Designing a nanobody against a DUF600 family protein

The site considered here, on a DUF600 family protein from Gammaproteobacteria, poses a problem of mixed chemistry. A helix, several strands and their adjoining loops place nonpolar side chains beside charged groups and exposed backbone. A binder has to cover the greasy surface while compensating the polar groups for the water it displaces. Everything said here about binding, structures and outcomes alike, comes from computational prediction and has not been measured.

The target sequence is: MDMTIDDVYAGIGQQIADAISDDWSEAWLFVEFFEDAANFKGEYNSNSERKFFKVGYKAYKSFKKLYEITTEGESNRWNRAKFTLYPTGKFNINFEWDQDLADEIAANS

The starting nanobody (VHH) is: QLQLVESGGGLVQAGGSMRLSCAASRNIANYLLGWHRQAPGKQRELVAKIALTFIKYADSVKGRFTISRDNTKNTVYLQMNSLKVEDTAVYYCAARGDSPSEYYWGQGTQVTVSS

Co-folded model of the target and the binder:
């Protein structure tokens, strides 16, 4: 069986957990996704303090795979995502279509 | 209240193996579970933790230790291979829920690695 969407989500969760060395109570990965690139902003709470983490090319590969899975056929498009991770391993993900971002990209192509 | 009881510690020769167990008084499926250790004169440090979607190891034990869980038995395990004298410590089982204040600790079990 090829990689499932659950496998991709677990991989993203693992990358977030690997990037944070503190104890933390909640973590977020904000994503702006383009066909050939992505911007990431990683944030987490630790001891009532908001802190930041970085992810790299492996995260881009994970979200590219996620995009392929989530838009298979004529499914919903998205260019923003918010991945929320809790210490227990529970997660939530929200997808969004930002038309202003899409217009900006189209103007530059 | 979640109660945690460690077992399986003891004396082992360097290069040997040992398996620690931690029995929980309740269902552990939705907890972050972990093993920590404290050597004499040192601060308690994370050894390994296992959540629903991730596992993390301390760099010093990667490739030698494996954390696992059996939710049907409410038990978490630490398989320790290729043991070193530096692994000598009291090993504590820990569980954490959704809230930052939800931390539970076992009483610890001594692991002593002799040369």

Residues are numbered sequentially along each chain, without an antibody numbering scheme. In the starting model, the binder's CDR2 spans the target's helix around Q14 and A17 and its turn around P87 and T88, while CDR1 and CDR3 also approach that turn. Each design applies one or more swaps to the current lead, the best sequence up to that point.

Design 1. T53L and K56D both alter CDR2. T53 lies against target G89 and F91 and hydrogen-bonds to the G89 backbone, while K56 bonds to the backbone of target A17 and I20. The sequence containing both swaps is predicted to bind far more loosely and is dropped. No reliable pose emerges. Aspartate cannot donate hydrogen bonds to backbone carbonyls as lysine does, which may explain the loss, but its effect cannot be separated from that of the leucine.

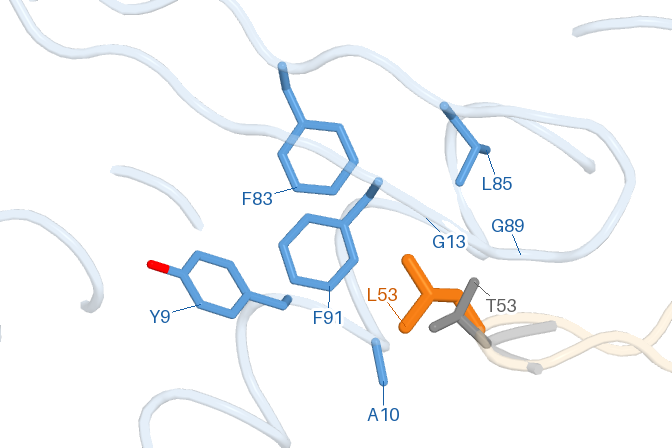
T53L is shown near target A10, L85, G89 and F91, with the old side chain gray, the new one orange and the target residues blue. Each close-up shows one of several predicted models, with close polar atoms joined by dashes; some don't hold up in repeat predictions, and the text doesn't count them.

Design 2. D98N changes a CDR3 aspartate that hydrogen-bonds to target T88 and forms a salt bridge with target K90. The computed call is that binding is down, so the starting sequence remains the lead. The model cannot place this variant with confidence. Asparagine has nearly the shape of aspartate, which suggests that the charge or the hydrogen-bond-accepting ability of the carboxylate matters.

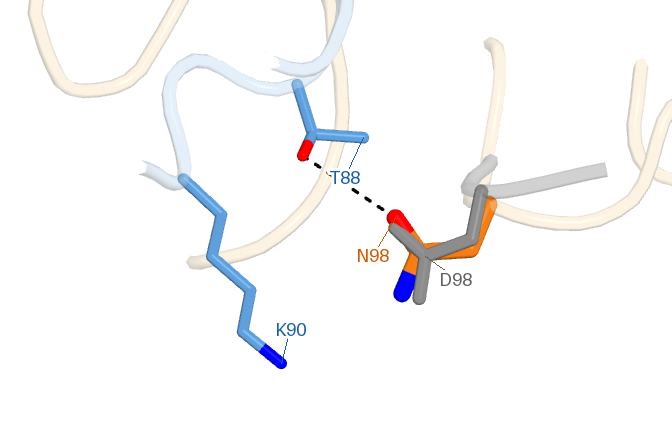
D98N is shown beside target T88 and K90.

Design 3. L32S shortens a CDR1 leucine resting on target P87, and F54Y adds a hydroxyl to the ring seated among target Q14, A17, W24, L85, P87 and G89. Predicted binding strength is higher than for the current lead, and both swaps are carried forward. Y54 keeps the ring's contacts and adds a hydrogen bond to the P87 backbone, while S32 only grazes the turn. Binder R96 gains a salt bridge with target D23, binder Y103 settles against the same aspartate, and binder N30 leaves target K90. The new polar contacts may account for the gain, though neither swap can be credited alone.

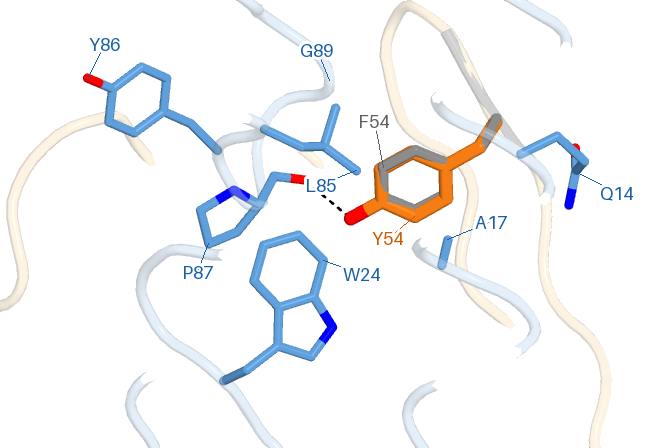
F54Y is shown among target Q14, A17, W24, L85 and P87.

Design 4. G97T gives a side chain to a CDR3 glycine that scarcely reaches target T88. With G97T in place, the binder is predicted to outperform the current lead, and it takes over. The threonine itself only brushes target P87 and T88. Its neighbour D98, however, trades the salt bridge with target K90 for contact with target Y86 and a hydrogen bond to the T88 backbone, and binder K56 gains a bond to the backbone of target D18. Threonine may act indirectly, restricting a flexible loop to a shape that suits the turn.

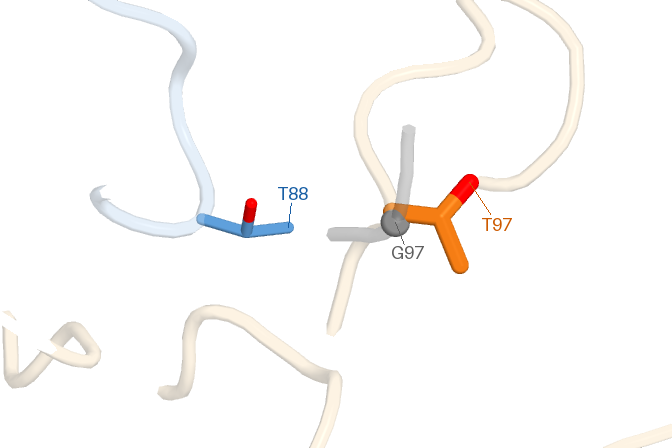
G97T is shown next to target T88.

Design 5. A51L enlarges a CDR2 alanine whose methyl group sits against target T88. This sequence is expected to bind much more loosely, and alanine stays. There is no dependable pose to inspect, but a plausible reading is that leucine needs more room than the turn leaves.

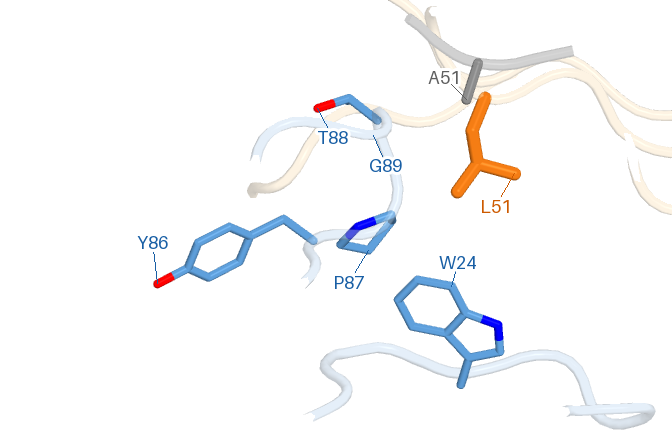
A51L is shown with target W24 and the stretch from Y86 to G89.

Design 6. T97L replaces the threonine that lightly touches target P87 and T88. The prediction is that binding is sharply down, so T97 is retained. Leucine makes only slight contact with T88. Binder S32 and K56 lose the hydrogen bonds they make in the lead to the backbone of target P87 and D18, respectively, although S32 now meets T88 and binder K49 bonds to the P87 backbone. Direct contacts at position 97 explain little, and the smaller, beta-branched threonine may simply support the loop better.

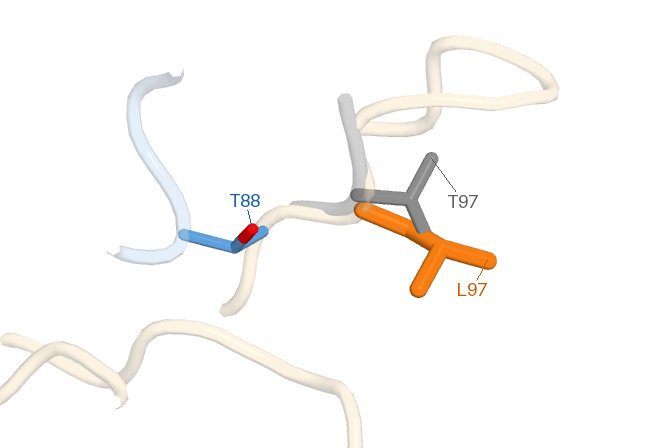
T97L is shown next to target T88.

Design 7. D98G removes the side chain of the aspartate that now lies along target Y86, P87 and T88 and hydrogen-bonds to both the backbone and the side chain of T88. Modelled binding strength is far lower than for the current lead, which stands. The variant has no trustworthy pose. Glycine probably costs both the carboxylate's hydrogen bonds and some of the loop's rigidity.

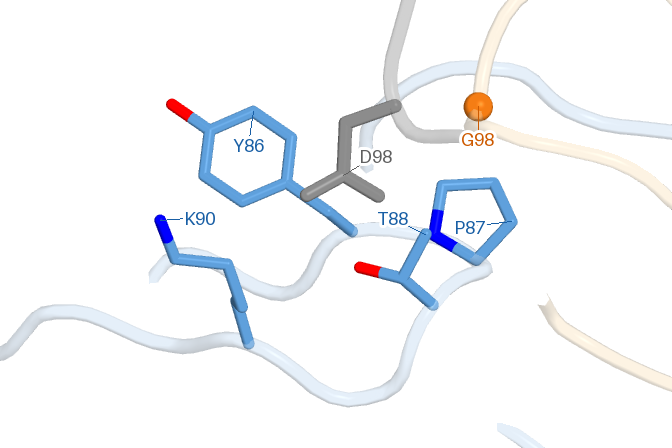
D98G is shown with target Y86, P87, T88 and K90.

Design 8. A51Q and L52R change adjacent CDR2 residues. A51 touches target T88, while L52 rests on target T88 and K90 and pairs its backbone with that of T88. With these swaps in place, the binder is predicted to underperform the current lead by a wide margin, and neither is kept. Q51 reaches target W24 and P87 and bonds to the P87 backbone, while R52 lies on target G89 without the backbone pairing. Binder T53 loses its hold on G89, and binder Y54 shifts from target A17 toward A10 and G13. The longer side chains appear to push CDR2 out of register, at a cost the new contacts do not repay.

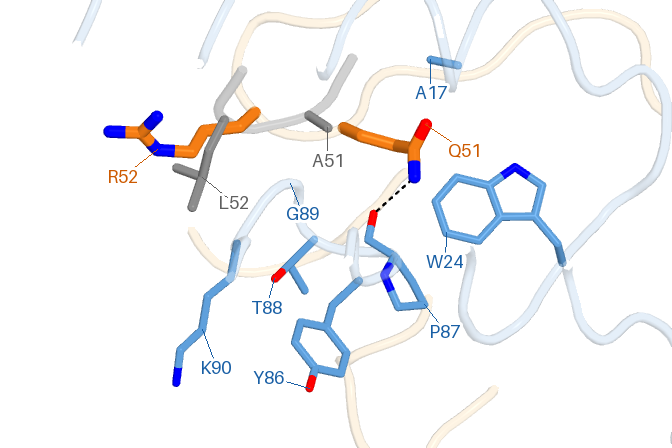
A51Q and L52R are shown near target W24, P87, T88, G89 and K90.

Design 9. S32Q lengthens the serine that hydrogen-bonds to the backbone of target P87. The sequence containing S32Q is computed to bind more tightly and becomes the lead. Glutamine preserves that bond and also lies against the proline, while binder T53 regains contact with target F91. The likely advantage is that one side chain now offers both a polar tip for the backbone and methylene groups for the proline ring.

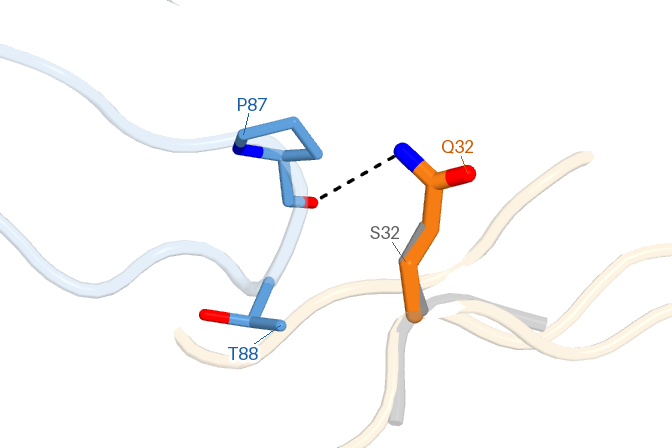
S32Q is shown beside target P87 and T88.

Design 10. N30D puts a negative charge on a CDR1 residue in marginal contact with target T88 and K90. The computed call is that binding is flat, and the lead keeps N30. Aspartate remains just as peripheral, and a charge that is probably surrounded by water would gain little from the nearby lysine.

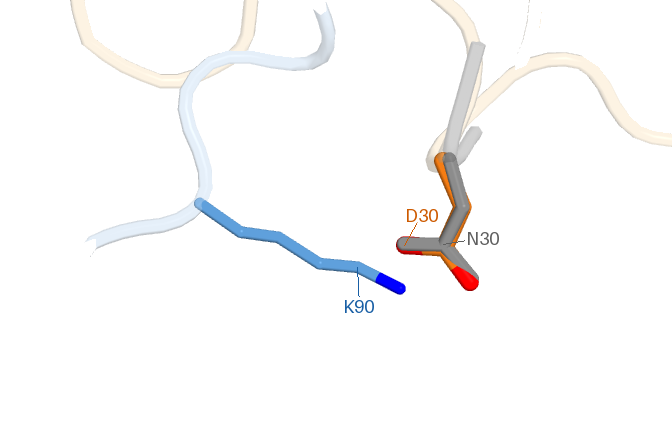
N30D is shown near target K90.

Design 11. L52Q replaces the leucine that now rests on target T88 and G89 and shares a backbone hydrogen bond with T88. Predicted binding strength is about level with the current lead, so leucine stays. Glutamine reproduces these contacts, suggesting that backbone placement matters more here than a hydrophobic side chain.

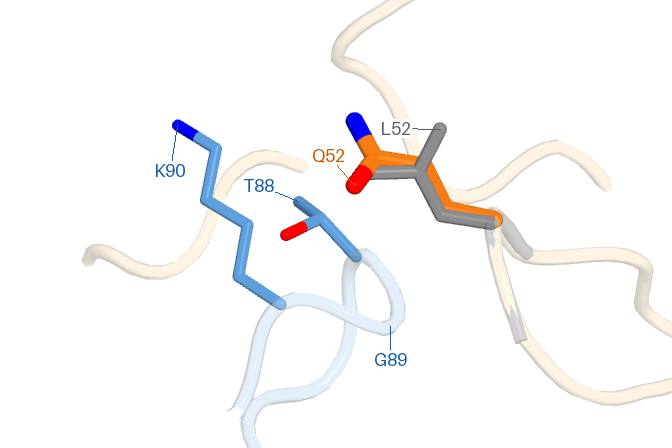
L52Q is shown with target T88, G89 and K90.

Design 12. D98Y puts an aromatic ring in place of the carboxylate that sits along target Y86 to T88 and bonds to T88. With D98Y, the binder is expected to fall far short of the current lead, and the swap is discarded. No convincing pose is found. Tyrosine is probably too bulky, and its hydroxyl is unlikely to reproduce the geometry of the aspartate's bonds.

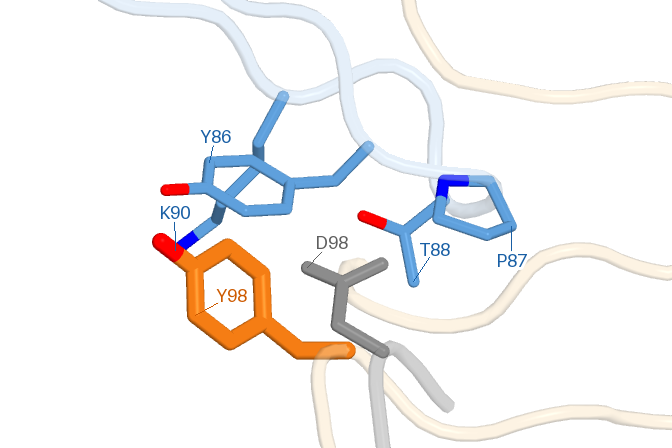
D98Y is shown with target Y86, P87, T88 and K90.

Design 13. Y31V changes a CDR1 tyrosine that hardly meets target T88, and D98P changes the aspartate bonded to that threonine. This sequence is predicted to bind far more loosely, leaving the lead unchanged. Its placement on the target is uncertain. Proline removes the carboxylate and constrains the backbone, and the other swaps at position 98 make it the likelier cause, although Y31V is not tested alone.

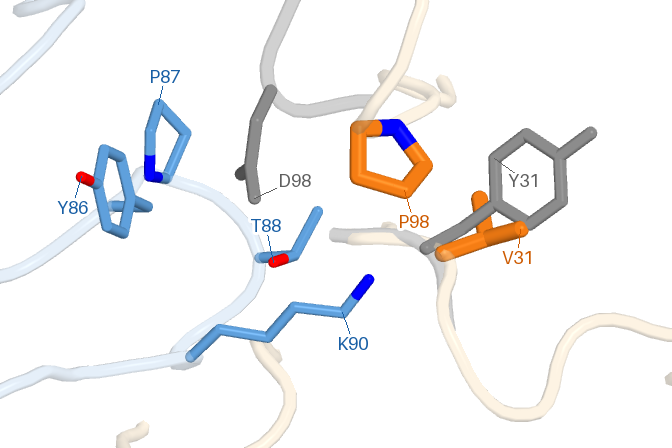
D98P and Y31V are shown near target Y86, P87, T88 and K90, with the variant laid onto the earlier design's pose.

Design 14. T53I and Y54F each remove a hydroxyl from CDR2. T53 touches target G89 and F91 and bonds to the G89 backbone, while Y54 sits among target Q14, A17, W24, L85 and G89 and bonds to the P87 backbone. The prediction is that binding is up, and both swaps enter the lead. Those hydrogen bonds disappear, but I53 now reaches target A10 and L85 as well as G89 and F91, and F54 keeps the ring's packing. Fuller burial of the nonpolar patch plausibly outweighs the lost bonds, though the two contributions are not isolated.

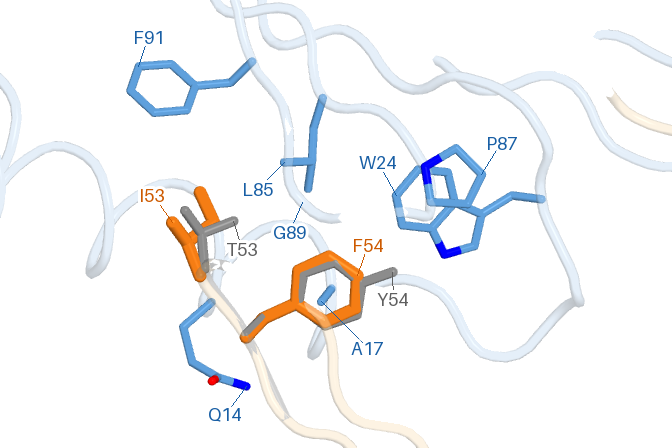
Y54F and T53I are shown among target Q14, A17, W24, L85, G89 and F91.

Design 15. Q32L restores the original leucine in place of the glutamine that touches target P87 and bonds to its backbone. Computed binding strength is lower than for the current lead, so glutamine is kept. Leucine still contacts the proline but cannot make the hydrogen bond, and the bonds from binder K56 to target D18 and from binder Y103 to target D23 also vanish. Packing alone therefore seems less useful here than packing combined with a polar tip.

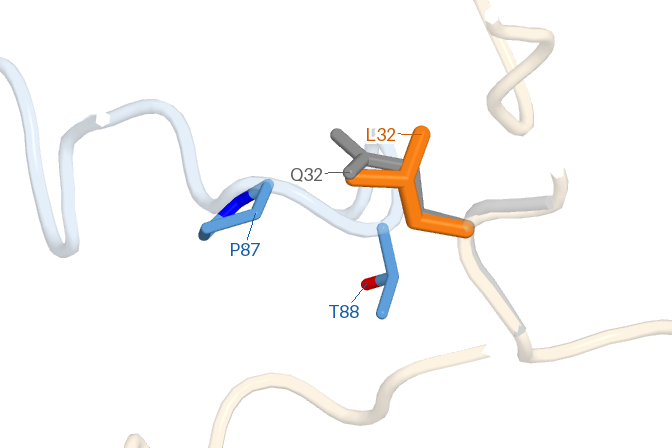
Q32L is shown beside target P87 and T88.

Design 16. A51V enlarges the alanine against target T88, and F54I replaces the ring lodged among target Q14, A17, W24, L85 and G89. With both in place, the binder is predicted to underperform the current lead severely, and neither is adopted. The model settles on no reliable pose. Valine may crowd the turn, isoleucine may fill the ring's space poorly, or both.

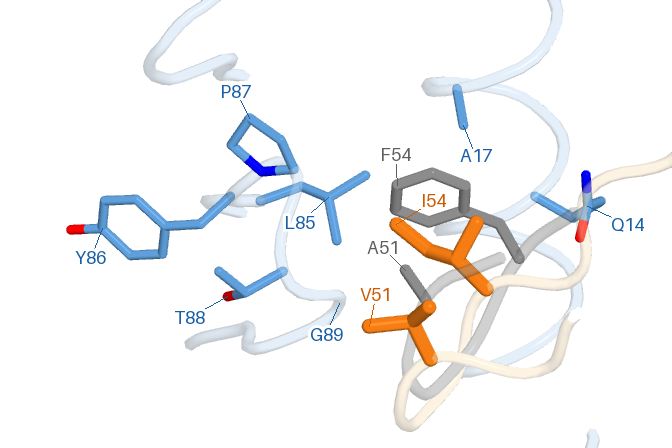
F54I and A51V are shown near target Q14, A17, L85, P87 and T88.

The best sequence overall is that of design 14, which differs from the start by L32Q, T53I and G97T. It is predicted to bind far better than the starting nanobody, and its interface is modelled with confidence.

Its sequence is: QLQLVESGGGLVQAGGSMRLSCAASRNIANYQLGWHRQAPGKQRELVAKIALIFIKYADSVKGRFTISRDNTKNTVYLQMNSLKVEDTAVYYCAARTDSPSEYYWGQGTQVTVSS

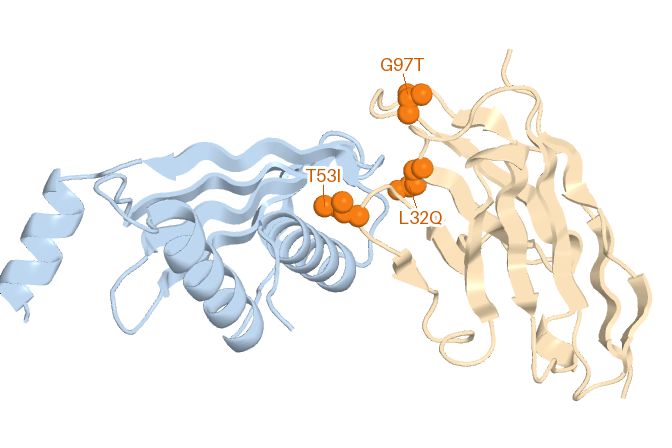
The whole final complex is shown with the target pale blue, the binder pale orange and the side chains that differ from the start as orange spheres.

The predictions favor a binder that surrounds the target's P87 and T88 turn with hydrogen bonds and covers the adjacent nonpolar patch. At the turn, they favor aspartate at binder position 98, glutamine at 32, a small alanine at 51, and a backbone at 52 that pairs with target T88, with either leucine or glutamine as its side chain. Threonine is preferred at 97, apparently for shaping CDR3. Over the patch formed by target A10, A17, W24, L85 and F91, the best combination tried is isoleucine at 53 with phenylalanine at 54, where tyrosine also fits. Polar contacts complete the modelled interface, from the backbone of binder I55 to target Q14, from binder K56 to the backbone at the end of the target helix, and from binder R96 and Y103 to target D23, though none is tested alone.

The predictions disfavor every replacement tried for binder D98, even asparagine, as well as leucine at 32 or 97. All designs that enlarge A51 fare poorly, while K56D, L52R and F54I are suspect only from paired swaps. An added charge at peripheral position 30 brings no predicted benefit, and a new hydrogen bond seems worth having only when the surrounding loop keeps its fit.